Tuning a nanobody against a phage integrase

The target is a bacterial phage integrase, possibly a single domain of it.

Target sequence: MTPLRQRMLEDMGIRNFAENTQLSYVQQVSAFARYFDRSPEELGPEQVRVYQSHLVQTKKLAPSSVGTATAALRFLYRVTLKRDWR

Starting nanobody, numbered sequentially along the chain: EVQLVESGGGLVQPGRSLTLSCAASGFSFAFSALGWYRQAPGKQRELVAAILVAETNYADSVKGRFTISRDNAKNSIYLQMNSLRPEDTALYYCAKEGDGPPSFLFRGEFDYWGQGTQVTVSS

A model of the two together, with the target as the first chain:
Amino acid sequence: MTPLRQRMLEDMGIRNFAENTQLSYVQQVSAFARYFDRSPEELGPEQVRVYQSHLVQTKKLAPSSVGTATAALRFLYRVTLKRDWR
Amino acid sequence: EVQLVESGGGLVQPGRSLTLSCAASGFSFAFSALGWYRQAPGKQRELVAAILVAETNYADSVKGRFTISRDNAKNSIYLQMNSLRPEDTALYYCAKEGDGPPSFLFRGEFDYWGQGTQVTVSS
């Protein structure tokens, strides 16, 4: 397992996230990373904004679905990568 | 200790179907990237299909005919192979991603392999 994915899982496990929530978050981060074909460590707030716009405008996802993707990315960057983004 | 045990290979006629199985142990199965590779005689190993959680990737040569799936309760992945052709004849390996660079992505770099199961498609 890649080190970043392992760290994210450990952080979610410490917080007692349900397994389905952990699976959903891993899936959402994987989709984000695939969209840019780069590790999330190499991406930043601008890429997150671009991706959110893509989900809304191109994929036309409902607000709740966009919210889930946003929550997963916020967790990765704030908790696992310890980056204090607004 | 990563262990990967393939099964389900055999001799089949063109146009028929097979399902391969891979039982896995020794790692966090649900959150690891896993896949199927194949190697025909005299050729390099090639990726057939890969899965991370629910995200799948397929070689162009098998799209629409093969389906990878996983069952986290059984620590197993499967390869459903439909519309088999003679060129699908190969040794099929189950594979697990390595512990490589701090990438979140599944990059198709697999470091752990099973023994393989032979699939032969012949008249």

All structures and effects on binding here are computed, so treat them as plausible estimates rather than measurements.

What happens if the nanobody takes Ser28→Thr/Pro101→Ser/Ser103→Tyr/Phe104→Pro, the first in its CDR1 loop and the rest in CDR3?

Prediction: The design scores above the start and becomes the parent, the design that further mutations build on. Phe104 lay against a largely hydrophobic target patch including Leu4, Met8, Val26 and Val29, whereas Pro104 sits by the target's Ala33, Arg34, Asp37 and Arg38. Tyr103 gives up serine's backbone hydrogen bond to target Thr2 but covers part of the vacated surface. Binder positions 28 and 101 make little contact either way, though no single mutation can take the credit.

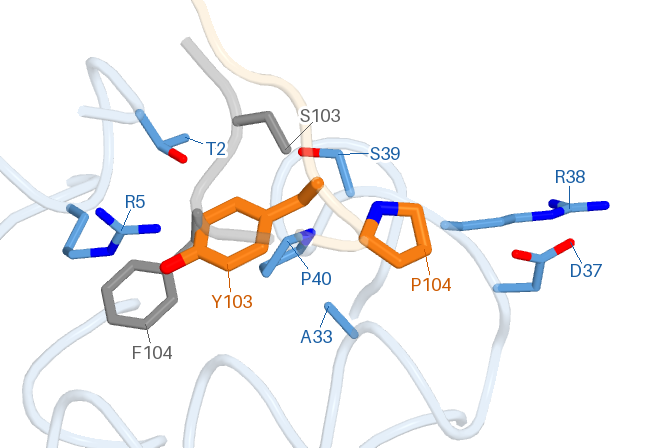
Phe104→Pro and Ser103→Tyr near target Thr2, Ala33 and Pro40, with the old binder laid onto the new pose, old side chains gray, new ones orange and target residues blue. Dashes in these pictures mark polar contacts in a single prediction; the description keeps to bonds found in a majority of the models.

How does Ala33→Tyr/Ala54→Ser/Asn57→Asp/Glu97→Val, spread over all three binder loops, compare?

Prediction: Modelled affinity falls sharply, and no reliable pose emerges. In the parent, Glu97 rests against target Met1 and forms a salt bridge with target Arg5, while the other mutated residues only graze the surface. Valine cannot pair with that charge, which is a plausible cause, although the mutations are not separated here.

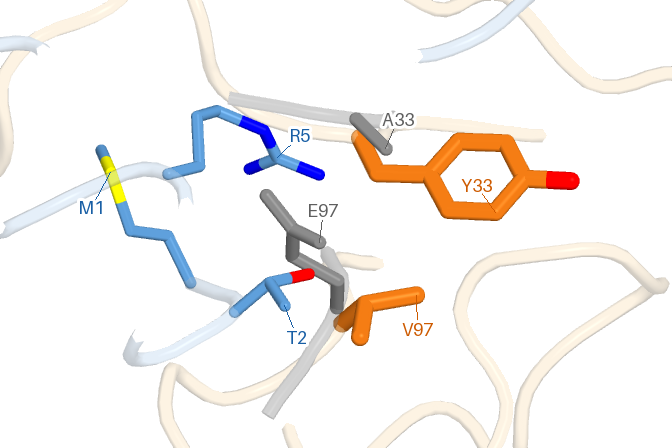
Glu97→Val and Ala33→Tyr near target Met1, Thr2 and Arg5, with the variant laid onto the parent's pose.

What about Thr56→Gln alone, in CDR2?

Prediction: The design scores about level with the parent, which is kept. Threonine and glutamine both merely brush target Arg34, so the longer polar side chain seems to find nothing new.

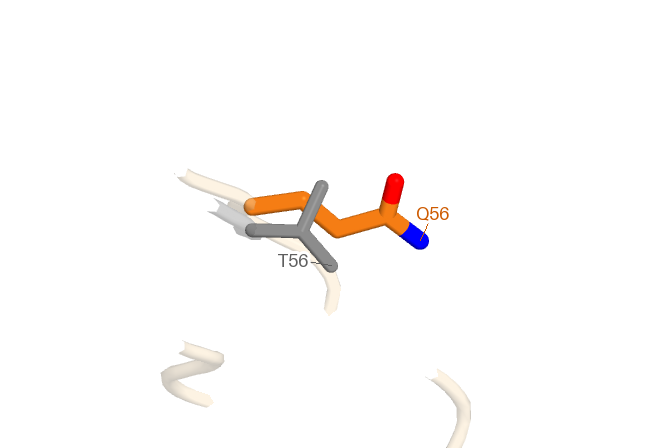
Thr56→Gln, with no target residue near enough to draw.

Where does Ala54→Arg/Pro104→Phe/Phe106→Gly/Arg107→Ser, in CDR2 and CDR3, leave the design?

Prediction: It comes out behind. Phe104 returns to the hydrophobic patch, and the backbone of Arg54 hydrogen-bonds to target Gln27. However, the binder loses Phe106's packing against target Arg34, Arg107's salt bridge to target Asp37 and Gly98's backbone bond to target Met1. Those losses may outweigh the refilled patch.

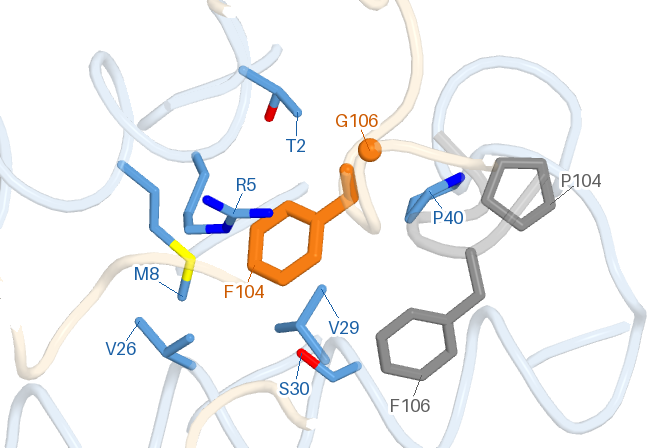
Pro104→Phe and Phe106→Gly near target Arg5, Met8 and Val26, with the old binder laid onto the new pose.

And Ala54→Asp/Tyr103→Ser/Pro104→Phe/Phe106→Glu, in the same two loops?

Prediction: Computed affinity falls. Ser103 and Phe104 recover their starting contacts with target Thr2 and the hydrophobic patch, at the cost of the broad surface that tyrosine and proline covered. Asp54 bonds through its backbone to target Gln27, and Glu106 forms a salt bridge with target Arg34. These contacts look reasonable and do not clearly explain the drop.

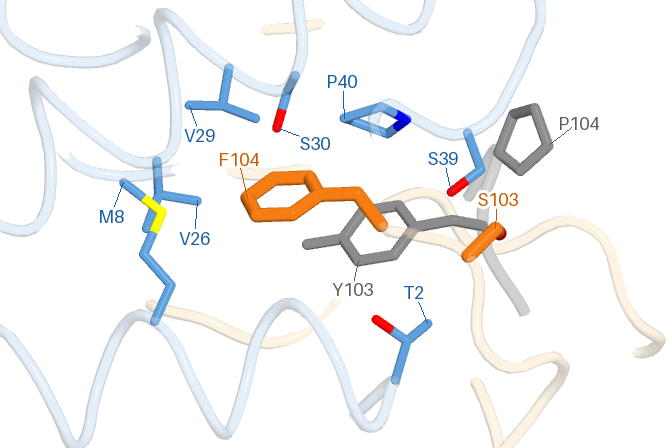
Pro104→Phe and Tyr103→Ser near target Thr2, Met8 and Ser39, with the old binder laid onto the new pose.

What does Leu52→Trp do in CDR2?

Prediction: By the model, this design is far less likely to bind, and it has no dependable pose. Leucine fits against the target's Arg5 and Val26. Tryptophan is also hydrophobic, but its rigid double ring probably needs more room than this spot offers.

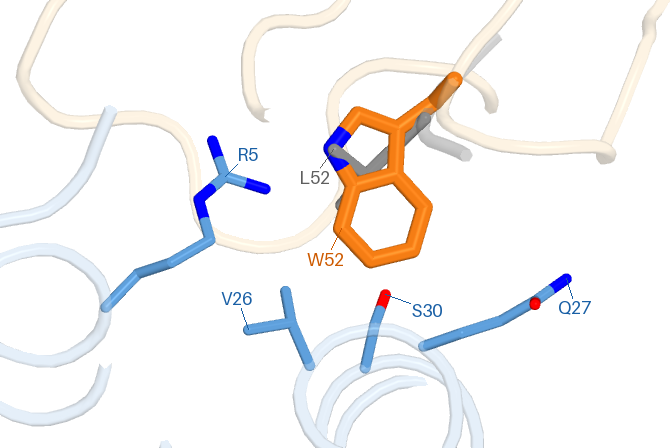
Leu52→Trp beside target Arg5, Val26, Gln27 and Ser30.

How does the neighboring mutation Val53→Leu fare?

Prediction: It scores far below the parent, and its placement on the target is uncertain. Valine nestles against Leu23, Val26 and Gln27 on a target helix. Leucine adds just one carbon but branches farther from the backbone, which suggests that shape matters here as well as hydrophobicity.

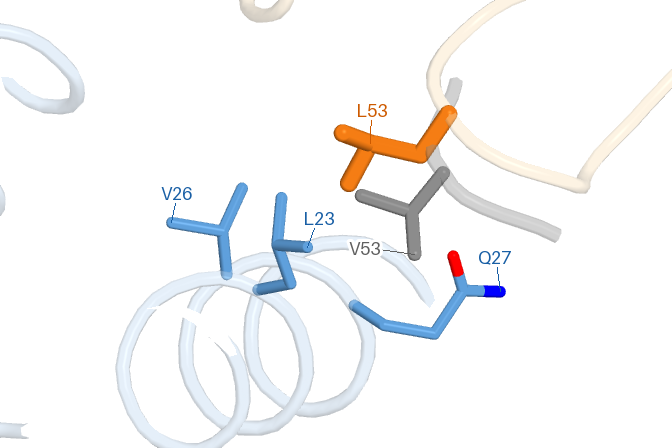
Val53→Leu beside target Leu23, Val26 and Gln27.

What follows from Glu55→Tyr, also in CDR2?

Prediction: Expected affinity falls steeply. Glutamate hydrogen-bonds to target Ser30 and forms a salt bridge with target Arg34. Tyrosine instead lies along the target's Gln27, Ser30 and Ala31 and bonds to the Gln27 backbone, while binder Gly98 loses its bond to target Met1. The added packing seems a poor substitute for the charge pair.

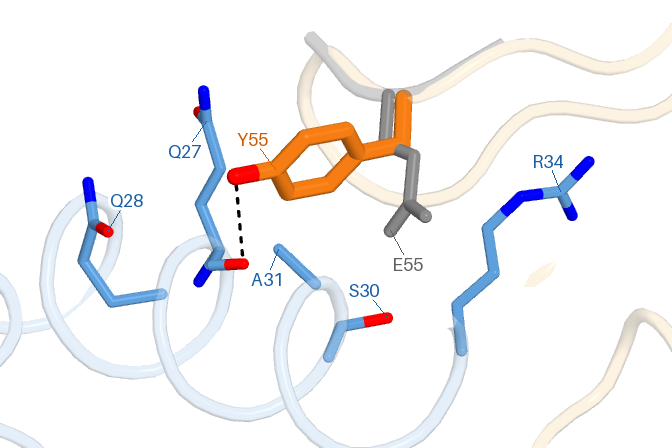
Glu55→Tyr among target Gln27, Ser30, Ala31 and Arg34.

What if CDR3 takes Phe106→Glu by itself?

Prediction: The design comes out behind the parent. Both side chains lean on target Arg34, but here glutamate forms no salt bridge with it. A flat aromatic ring may simply be the better surface for arginine to rest against at this position.

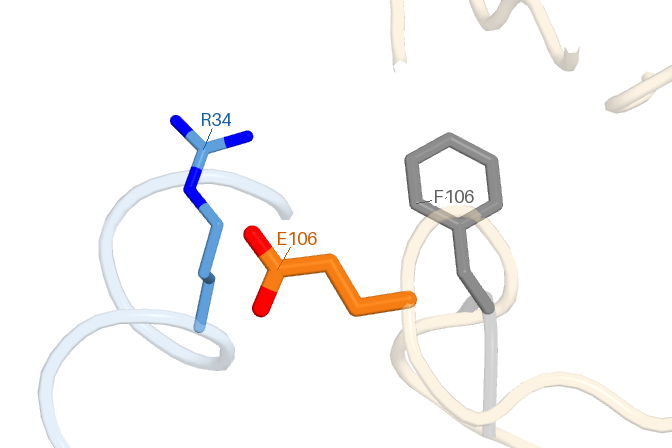
Phe106→Glu beside target Arg34.

How does the design respond to Gly100→Pro in CDR3?

Prediction: It scores far lower, with no trustworthy pose. Glycine only skims the target's Met1 and Pro3, so lost contacts explain little. Proline restricts the backbone and removes its amide hydrogen, which could prevent a turn that the loop needs.

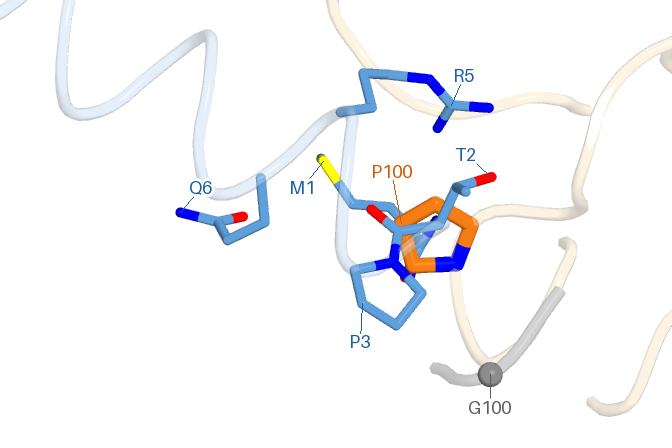
Gly100→Pro near target Met1, Pro3 and Arg5, with the variant laid onto the parent's pose.

What is the effect of Glu97→Tyr, at the base of CDR3?

Prediction: Binding becomes much less likely by the model, which cannot place the nanobody with confidence. Tyrosine is bulkier than glutamate and lacks the charge that paired with target Arg5. This single mutation supports the suspicion raised by the design containing Val97, that the salt bridge matters.

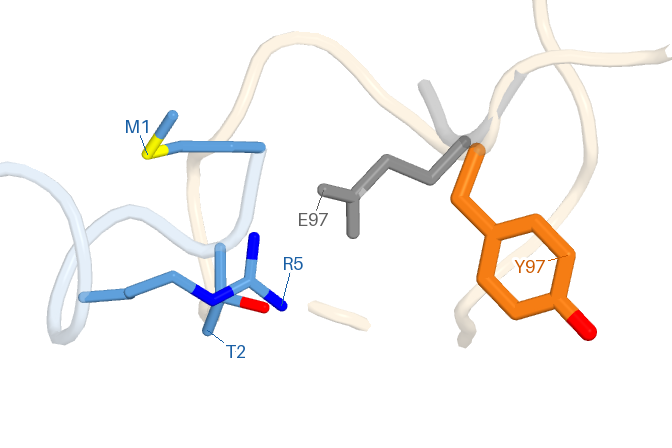
Glu97→Tyr near target Met1, Thr2 and Arg5, with the variant laid onto the parent's pose.

Back within CDR3, what does Gly100→Trp give?

Prediction: Modelled affinity falls a long way, again without a settled pose. Proline and tryptophan are very different replacements for a residue that scarcely meets the target. Their shared result suggests that glycine's small size or backbone freedom is what the loop requires.

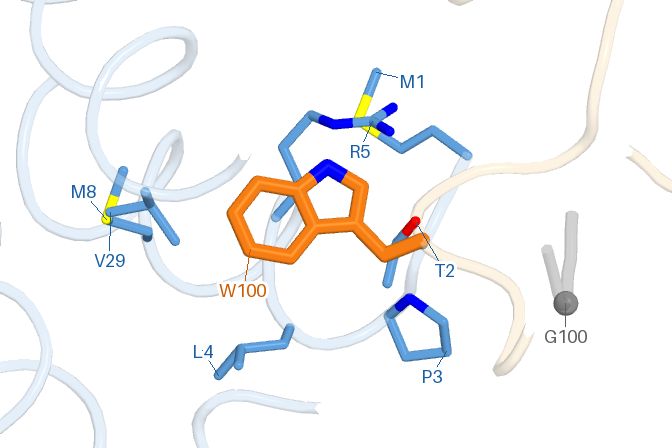
Gly100→Trp near target Met1, Pro3, Leu4 and Met8, with the variant laid onto the parent's pose.

What happens with Glu55→Asp in CDR2?

Prediction: Computed affinity rises, and this design becomes the parent. Aspartate keeps the hydrogen bond to target Ser30 and the salt bridge to target Arg34. It also packs against the target's Ser30 and Ala31 and bonds to the Ala31 backbone. The same charge on a shorter side chain appears to fit this helix more closely.

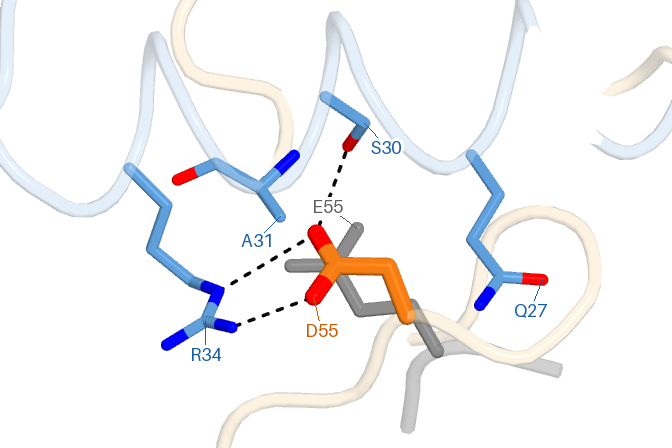
Glu55→Asp among target Gln27, Ser30, Ala31 and Arg34.

How does Ala54→Val/Asp55→Glu/Asp99→Pro/Pro104→Phe, across CDR2 and CDR3, compare with this parent?

Prediction: It comes out far behind. Glu55 retains the salt bridge but lacks aspartate's hydrogen bonds, and Val54 touches target Gln27 without alanine's backbone bond. Pro99 makes as little contact as the aspartate did, though it may stiffen the loop. Phe104 again fills the hydrophobic patch. Undoing Asp55 probably contributes, but the blame cannot be divided.

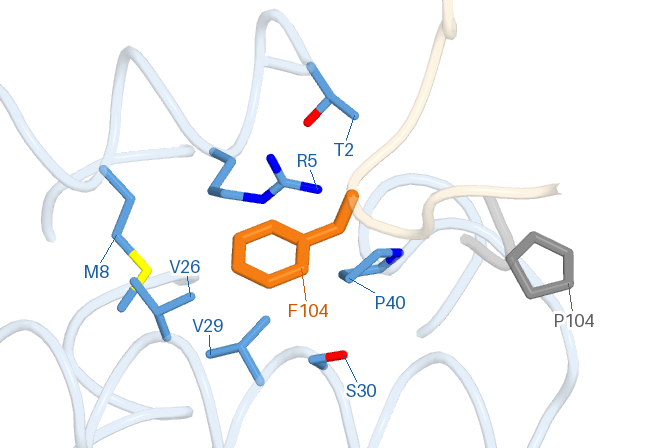
Pro104→Phe near target Arg5, Met8, Val26 and Val29, with the old binder laid onto the new pose.

What about Asp55→Ser on its own?

Prediction: The design scores below the parent. Serine hydrogen-bonds to target Gln27, leaving the target's Ser30 and Ala31 and losing the salt bridge. Binder Thr56 and Asn57 pick up hydrogen bonds to target Arg34, but these neutral partners apparently do not replace an acid.

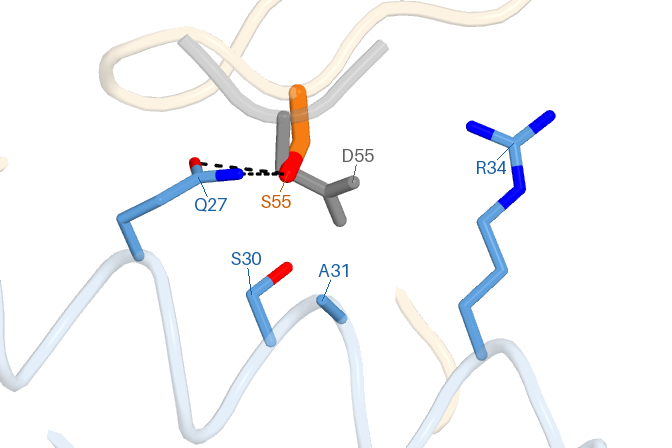
Asp55→Ser among target Gln27, Ser30, Ala31 and Arg34.

What does Ala30→Trp do in the binder's CDR1?

Prediction: Expected affinity falls sharply. Alanine hardly reaches target Leu23, whereas tryptophan lies against both it and target Glu19. No other contact is lost, so the contacts leave this result unexplained.

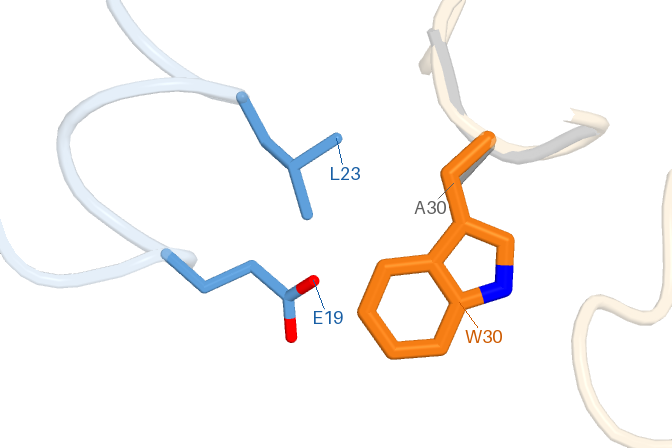
Ala30→Trp beside target Glu19 and Leu23.

And how does Tyr103→Asp fare in CDR3?

Prediction: The design comes out ahead and is kept. Tyrosine spread over the target's Thr2, Leu4, Ala33, Ser39 and Pro40, while aspartate instead forms a salt bridge with target Arg34. Binder Pro102 now meets target Ala33, and Asp55 trades its hydrogen bond with target Ser30 for one with target Gln27. Binder Leu52 and Val53 lose touch with target Val26. The new charge pair plausibly outweighs the lost packing.

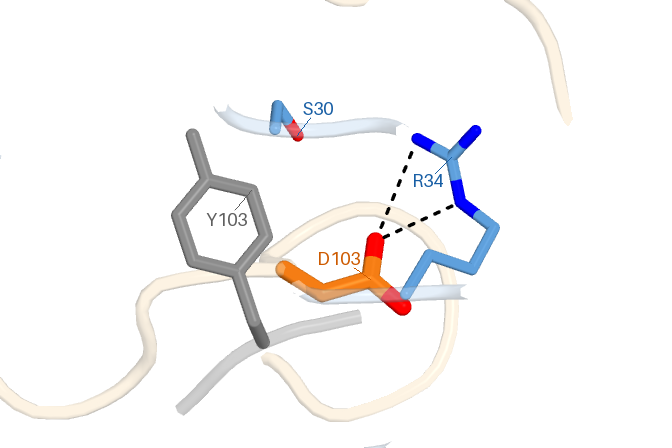
Tyr103→Asp near target Ser30 and Arg34, with the old binder laid onto the new pose.

This last design is the best overall, with predicted affinity far above the start and a confidently modelled interface. It carries Ser28→Thr/Glu55→Asp/Pro101→Ser/Ser103→Asp/Phe104→Pro.

Final sequence: EVQLVESGGGLVQPGRSLTLSCAASGFTFAFSALGWYRQAPGKQRELVAAILVADTNYADSVKGRFTISRDNAKNSIYLQMNSLRPEDTALYYCAKEGDGSPDPLFRGEFDYWGQGTQVTVSS

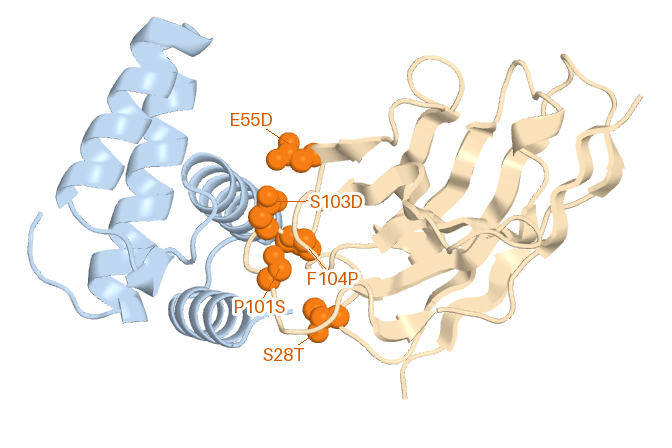
The final complex, with the target pale blue, the binder pale orange and side chains that differ from the start as orange spheres.

Against this target, the predictions favor well-placed charge pairs. Target Arg34 is met by the binder's Asp55 and Asp103, with Phe106 packed alongside. At binder position 55, aspartate does better than glutamate, and both neutral replacements lose ground. At 106, the aromatic ring does better than an acid. Binder Glu97 pairs with target Arg5, and binder Arg107 with target Asp37, although Arg107 is never mutated alone.

The predictions also favor modest hydrophobic side chains in CDR2, with Leu52 against target Arg5 and Val53 against target Leu23 and Gln27. Binder Phe31, never varied, covers the target's Leu9, Gln22 and Leu23. In CDR3, Gly98 and Asp99 hydrogen-bond to the backbone of target Met1, and position 100 is best left as glycine.

The changes to avoid, by the model, are extra bulk at binder positions 30, 52 and 53, loss of the acid at 55 or 97, and a rigid or large residue at 100. Designs with Pro104 score above those that restore phenylalanine, though other mutations always accompany that swap. Covering more of the target does not by itself raise predicted affinity, and matching its charges with side chains that fit appears to count for more.